# Nanobody replacements at the DivIB POTRA domain

A loop tryptophan, surrounded by binder side chains, was the most distinctive residue of the modelled site on the target, the POTRA domain of cell division protein DivIB from Bacillus selenitireducens. The binder was a 125-residue nanobody. All structures and binding outcomes described here were computed, not measured.

Target sequence: STVGHVDVYGTDMVDEKWVVESSGLTDGVSMWSYPFHEAVEELMEHPVIVSVEAERNWPRSITLYVDEY

Starting nanobody: QVQLQESGGGLVQAGGSLRLSCTTSGFTSSNDFLSWFRQAPGEEREFVGEIQWGSGETRYADSVKGRFTISRDNAKNTFYLQMNSLKTEDTAVYYCAREPGVLRVTRDNPAPDPWGQGTQVTVSS

Residues are numbered sequentially along each chain, not by an antibody scheme, and belong to the binder unless labelled as the target's. Initially, CDR1 and CDR2 gathered around that tryptophan, target Trp32, and nearby target Trp58. CDR3 ran along the target strand from Val50 to Arg56, pairing backbone to backbone. Each round was compared with the parent sequence, the best design up to that point.

## Thr58→Glu

Thr58 in CDR2 only grazed target Trp32. The Thr58→Glu variant was predicted to bind about as well as the parent sequence, which was retained. Glutamate was equally peripheral, suggesting a tolerant position, although Glu50 lost its hydrogen bond to the backbone of target Ser33.

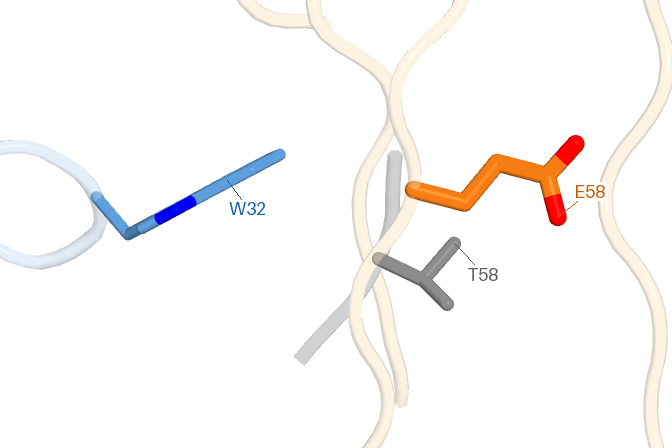
Thr58→Glu beside target Trp32, with the old side chain gray, the new one orange and target residues blue. Dashes in these pictures mark polar contacts in a single prediction; the text goes by what most predictions agree on, which may be fewer bonds.

## Asp113→Asn

Asp113 in CDR3 had no persistent contact with the target. The sequence containing Asp113→Asn bound with essentially unchanged predicted tightness and was set aside. Asparagine made no lasting contact either, so the charge here probably mattered little.

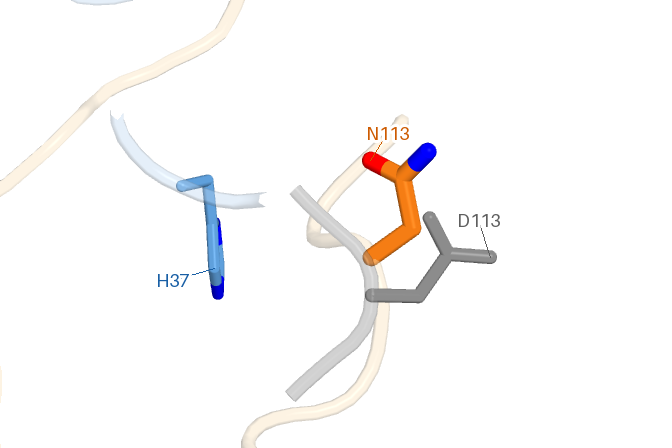
Asp113→Asn shown with target His37.

## Pro100→Phe/Val102→Tyr

In CDR3, Pro100 brushed target Phe36, while Val102 rested against target Glu53 and Glu55. With Pro100→Phe/Val102→Tyr, predicted affinity improved, and this variant became the parent sequence.

Tyr102 lay against target Glu53 and hydrogen-bonded to it, whereas Phe100 only skimmed target Phe36 and Arg56. The Ala111 backbone gained a hydrogen bond to target Glu41. A hydroxyl donor plausibly suited the acidic strand, but the pairing left the credit unassigned.

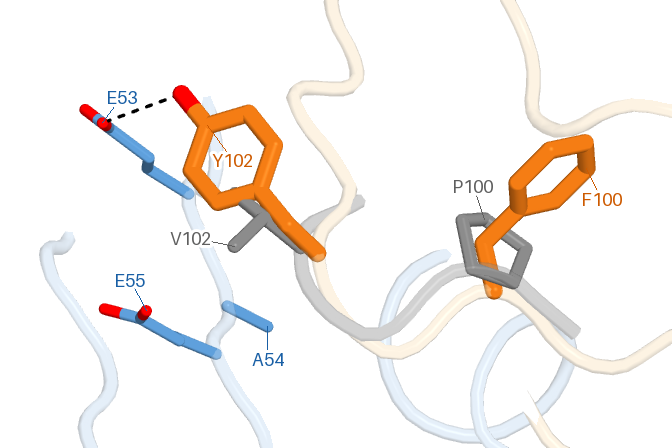
Pro100→Phe/Val102→Tyr with target Glu53, Ala54 and Glu55.

## Gly101→Tyr

Gly101 in CDR3 shared a backbone hydrogen bond with target Arg56. The computed outcome of Gly101→Tyr was a loss of engagement, and it was dropped. That bond survived, but Gln52 and Glu57 lost contacts with the target tryptophans. Added bulk or reduced backbone freedom may have shifted how the nanobody sat.

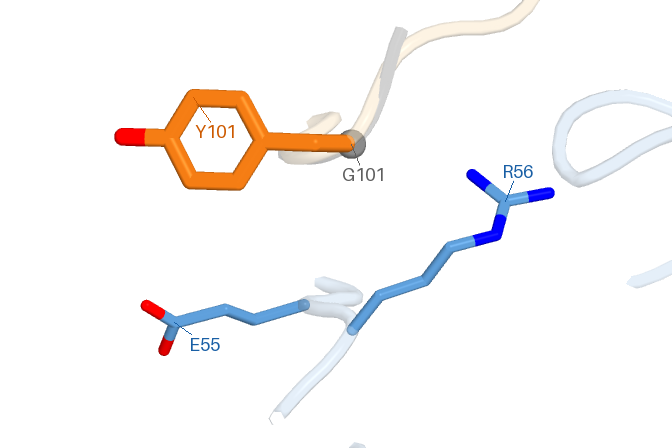
Gly101→Tyr with target Glu55 and Arg56.

## Arg59→Gly/Gly101→Asp

Arg59 in CDR2 leaned on target Trp32, and Gly101 paired with the backbone of target Arg56. Given Arg59→Gly/Gly101→Asp, binding was expected to be greatly diminished, and the parent sequence stood. The variant could not be placed reliably on the target. Uncovering the tryptophan or adding an acid near target Glu55 might each have contributed.

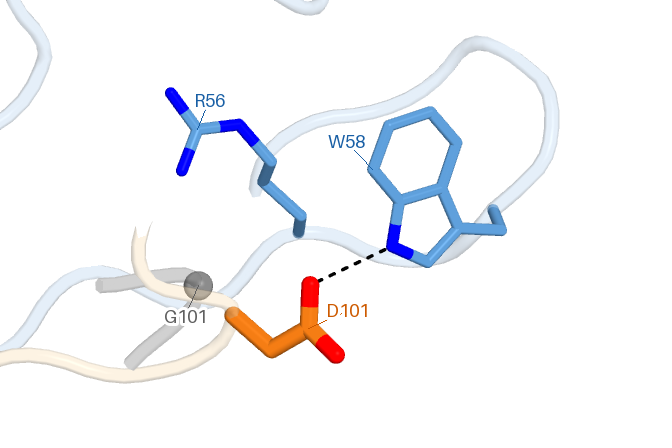
Gly101→Asp with target Arg56 and Trp58.

## Gln52→Glu

Gln52 in CDR2 contacted both target Trp32 and Trp58. The Gln52→Glu variant was predicted to bind less tightly and was discarded. Glutamate kept only a glancing contact with target Trp32, and Glu57 lost its hydrogen bond to target Trp58. Since the shapes are similar, the likely cost was placing a negative charge against aromatic rings.

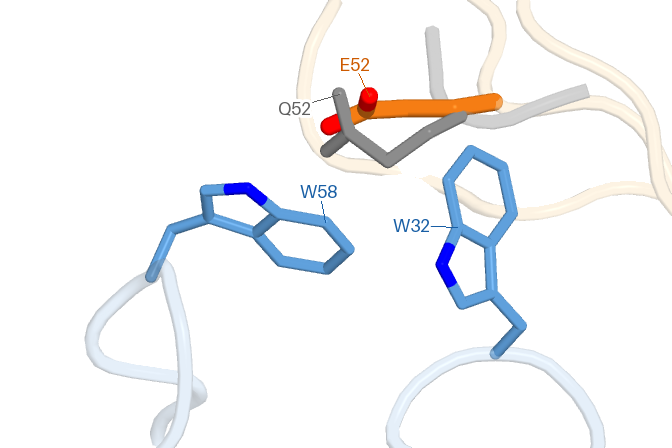
Gln52→Glu with target Trp32 and Trp58.

## Phe33→Ile/Glu57→Asn

Phe33 in CDR1 touched target Trp32, Arg56 and Trp58. Glu57 in CDR2 met both tryptophans and hydrogen-bonded to target Trp58. The sequence containing Phe33→Ile/Glu57→Asn bound about as tightly in the prediction and was not adopted.

Ile33 kept the same partners, Asn57 reached only target Trp32, and Asn31 newly settled against target Trp58. An aromatic ring at position 33 therefore appeared dispensable.

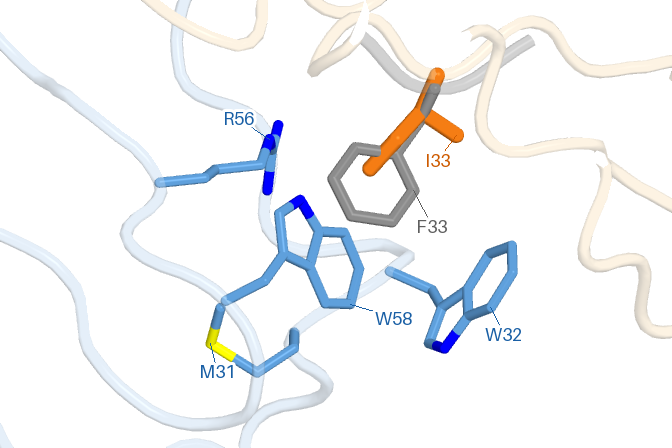
Phe33→Ile with target Met31, Trp32, Arg56 and Trp58.

## Tyr102→Ala

Tyr102 engaged target Glu53 through packing and a hydrogen bond. With Tyr102→Ala, computed affinity worsened, so tyrosine stayed. Alanine touched target Glu55 instead, and the bond from Glu57 to target Trp58 disappeared. This supported a contribution from tyrosine's reach and hydroxyl, without settling whether Phe100 also helped.

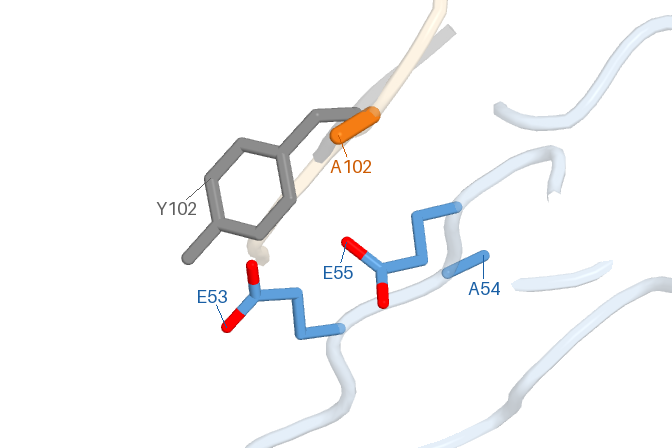
Tyr102→Ala with target Glu53, Ala54 and Glu55.

## Glu57→Ala

Glu57 lay against target Trp32 and Trp58, hydrogen-bonding to the latter. The modelled outcome of Glu57→Ala was no appreciable change in engagement, and the parent sequence was kept. Alanine touched only target Trp32. The hydrogen bond thus seemed expendable, making its loss a poor explanation for setbacks in other rounds.

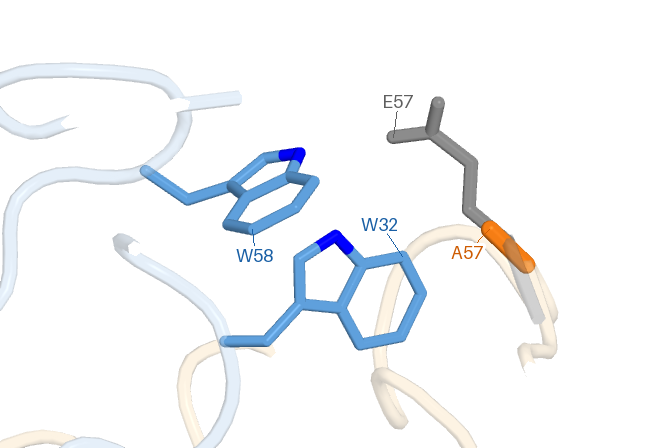
Glu57→Ala with target Trp32 and Trp58.

## Gly101→Trp

Gly101 met target Arg56 through its backbone alone. Given Gly101→Trp, binding was expected to diminish, and glycine remained. Tryptophan preserved the backbone bond and added packing with target Glu55, but Gln52 and Glu57 lost contacts with target Trp58, as did Glu99 with target His37. As with tyrosine, a large ring here apparently disturbed the wider interface.

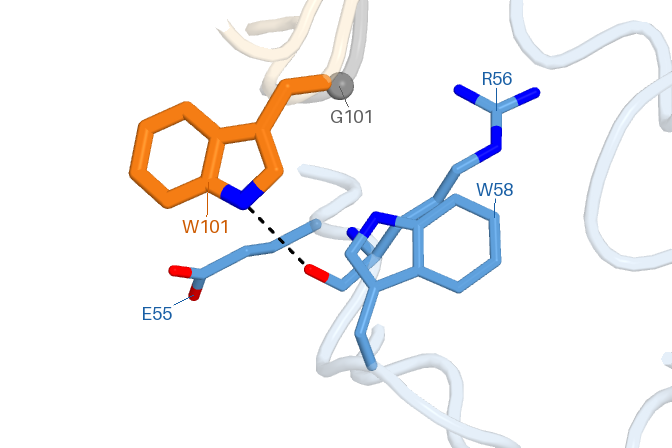
Gly101→Trp with target Glu55, Arg56 and Trp58.

## Glu50→Met/Arg104→Val

Glu50 in CDR2 sat against target Trp32 and Ser33, and Arg104 in CDR3 against target Glu53. With Glu50→Met/Arg104→Val, predicted affinity worsened sharply, and both replacements were dropped. No dependable bound structure emerged. Losing a positive charge beside the acidic strand, or a polar group beside target Ser33, could have been responsible.

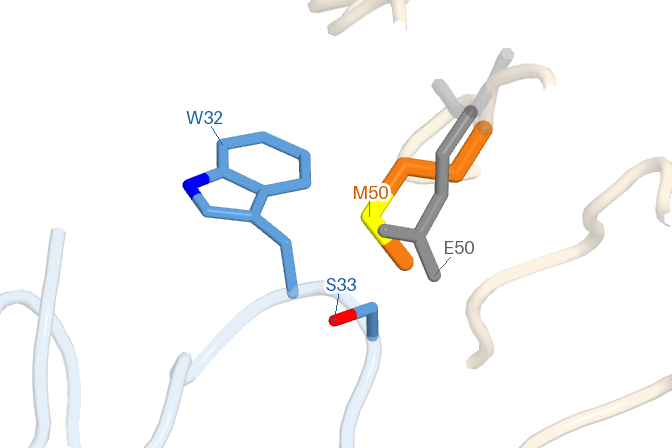
Glu50→Met with target Trp32 and Ser33.

## Pro114→Ser

Pro114, late in CDR3, rested on His37 of the target helix. The predicted outcome of Pro114→Ser was a large loss of engagement, so proline was retained. The variant's position on the target was uncertain. Proline's ring may have both supplied a packing surface and restrained the long loop, roles that flexible serine would fill poorly.

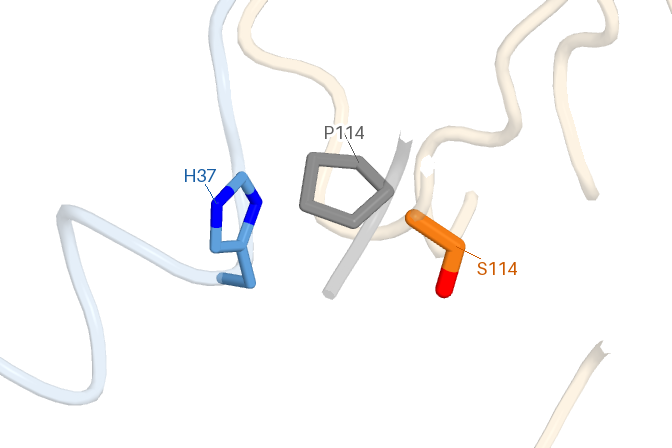
Pro114→Ser with target His37, the variant overlaid on the parent sequence's pose.

## Phe100→Tyr/Pro112→Asp

In CDR3, Phe100 lightly touched target Phe36 and Arg56, while Pro112 had no stable target partner. Given Phe100→Tyr/Pro112→Asp, expected binding was diminished, and the pair was discarded. Neither new residue held a target contact, and Glu99 left target His37. These small changes did not clearly explain the result.

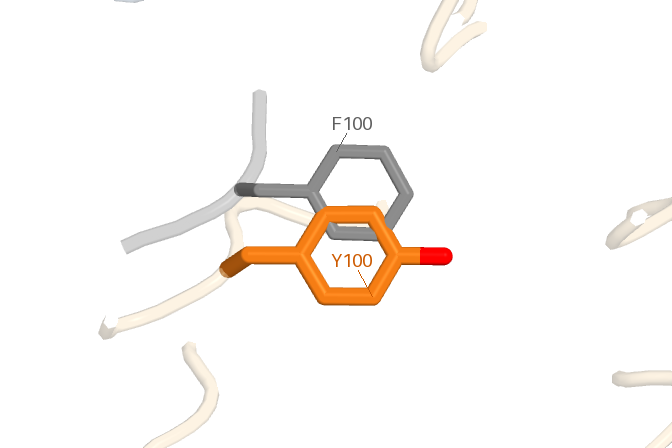
Phe100→Tyr, with no target residue close enough to be drawn.

## Arg59→Ser

Arg59 lay against target Trp32. The Arg59→Ser variant was predicted to bind less tightly than the parent sequence and was not kept. Serine still touched that ring, but Gln52 and Glu57 lost contacts with target Trp58, and Glu99 with target His37. Arginine's long cationic side chain probably suited the indole better, consistent with the earlier loss involving glycine here.

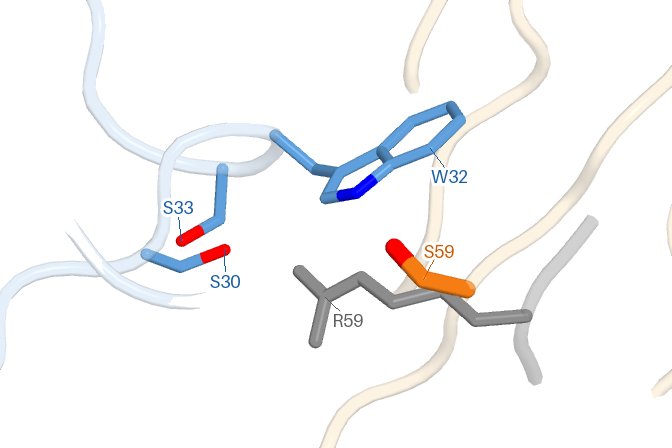
Arg59→Ser with target Ser30, Trp32 and Ser33.

## Phe33→Val

Phe33 contacted target Trp32, Arg56 and Trp58. The sequence containing Phe33→Val bound more tightly in the prediction and became the parent sequence.

Valine kept both tryptophan contacts, while Asn31 gained packing and a backbone hydrogen bond with target Trp58. Hydrogen bonds from Glu57 to target Trp58 and from Ala111 to target Glu41 were lost, as was Glu99's contact with target His37. The smaller side chain may have let CDR1 approach more closely. Isoleucine, tested alongside Glu57→Asn, had brought the Asn31 packing without that new bond.

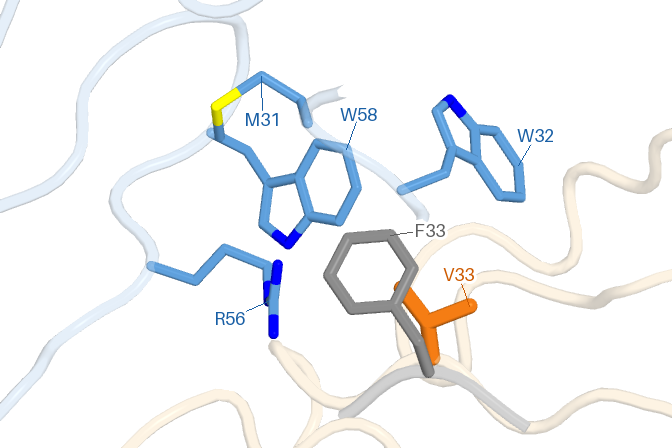
Phe33→Val with target Met31, Trp32, Arg56 and Trp58.

## Thr106→Asp

Thr106 in CDR3 made only marginal contact with target Met44, Val50 and Ser51. With Thr106→Asp, modelled affinity improved, and the replacement was carried forward. Aspartate settled against target Ser51, and Ala111 regained its backbone bond to target Glu41, although Arg104 lost a salt bridge to target Glu53. A short polar side chain plausibly suited the serine, but the contacts explained the gain only partly.

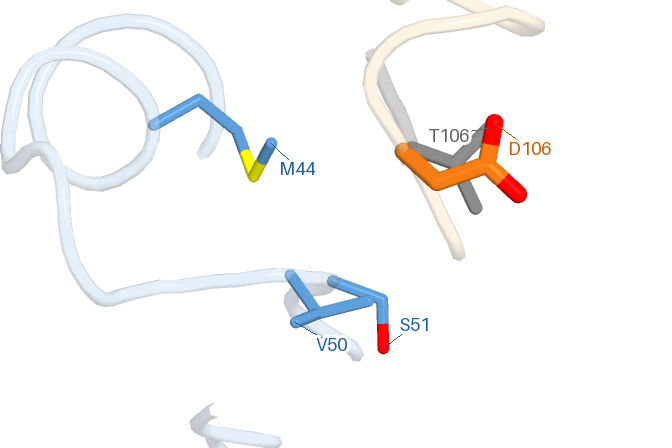
Thr106→Asp with target Met44, Val50 and Ser51.

## Gln52→Asn

Gln52 still spanned target Trp32 and Trp58. The computed outcome of Gln52→Asn was a loss of engagement, and glutamine stayed. Asparagine touched both rings, and Tyr102 added a contact with target Glu55, so the contacts offered no clear cause. The shorter amide may have fitted less snugly.

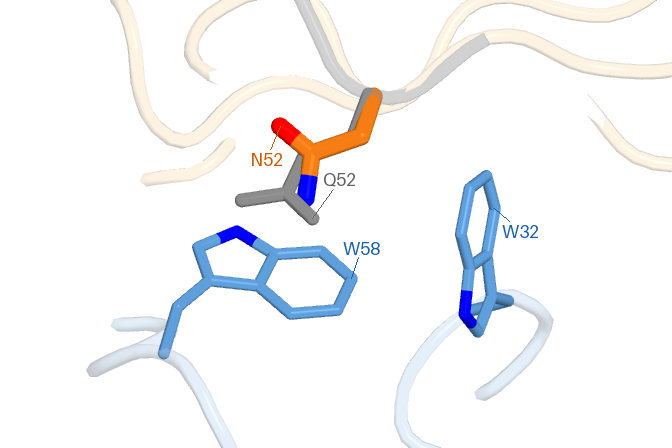
Gln52→Asn with target Trp32 and Trp58.

## Val105→Phe/Asp106→Met

Val105 in CDR3 nestled against target Val40 and Met44 and paired with the backbone of target Val52, while Asp106 contacted target Ser51. Given Val105→Phe/Asp106→Met, binding was expected to be much weaker, and the parent sequence stood.

Phe105 kept valine's contacts, but Met106 only grazed the target. Ala111 lost its hold on target Glu41, while Glu99 and Arg104 gained salt bridges to target Arg56 and Glu53, respectively. Crowding at the helix, removal of the aspartate, or both may have outweighed those bridges.

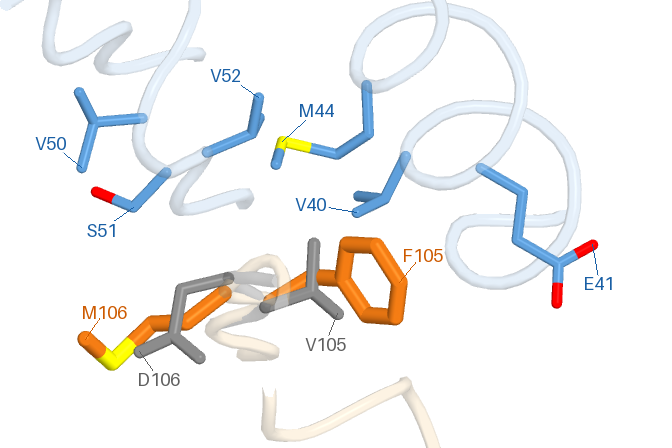
Val105→Phe/Asp106→Met with target Val40, Glu41, Met44, Val50, Ser51 and Val52.

## Val105→Leu/Arg107→Phe

Val105 contacted target Val40, Met44 and Val52. Nearby, Arg107 lay on target Met44 and hydrogen-bonded to the backbones of target Met44, His46 and Ile49. The Val105→Leu/Arg107→Phe variant was predicted to bind far less tightly and was discarded.

Leucine kept valine's contacts and added target Glu41, while phenylalanine retained only the packing with target Met44. Ala111 disengaged from target Glu41, and Asn31 lost a bond to the backbone of target Arg56. Removing arginine's hydrogen-bond donors was a plausible cause, although leucine's bulk could not be excluded.

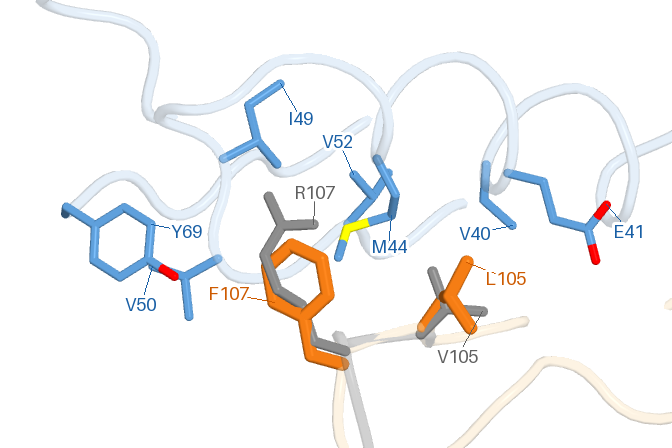
Val105→Leu/Arg107→Phe with target residues including Val40, Glu41, Met44, Ile49 and Val52.

## Phe33→Val/Pro100→Phe/Val102→Tyr/Thr106→Asp

The best design overall carried these four replacements. It was predicted to bind far better than the starting nanobody, and its interface was modelled with confidence.

Final nanobody: QVQLQESGGGLVQAGGSLRLSCTTSGFTSSNDVLSWFRQAPGEEREFVGEIQWGSGETRYADSVKGRFTISRDNAKNTFYLQMNSLKTEDTAVYYCAREFGYLRVDRDNPAPDPWGQGTQVTVSS

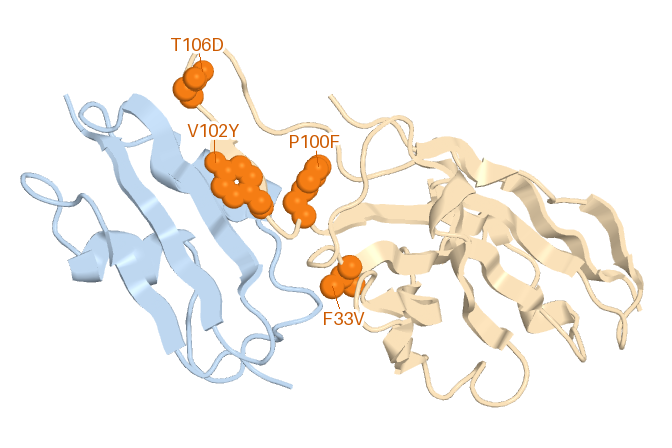
The whole final complex, with the target pale blue, the binder pale orange and side chains that differ from the start as orange spheres.

The predictions favored a CDR3 paired with the target strand, with backbone bonds from Gly101, Leu103 and Val105 to target Arg56, Ala54 and Val52. Along it, they preferred glycine at 101, a hydrogen-bonding tyrosine at 102 beside target Glu53, and aspartate at 106 beside target Ser51. Near the target helix, they favored proline at 114. Compact Val105 and the hydrogen-bond donors of Arg107 also appeared worth keeping, as did Glu50 and Arg104 elsewhere, although these were changed only in pairs.

Around target Trp32 and Trp58, the predictions favored a small hydrophobic valine at 33, the full-length neutral amide of glutamine at 52, and arginine at 59. Binder positions 57, 58 and 113 tolerated the replacements tried. The computed results argued against large rings at 101, an acid or shorter amide at 52, and serine at 59 or 114, and showed that added contacts alone did not ensure tighter predicted binding.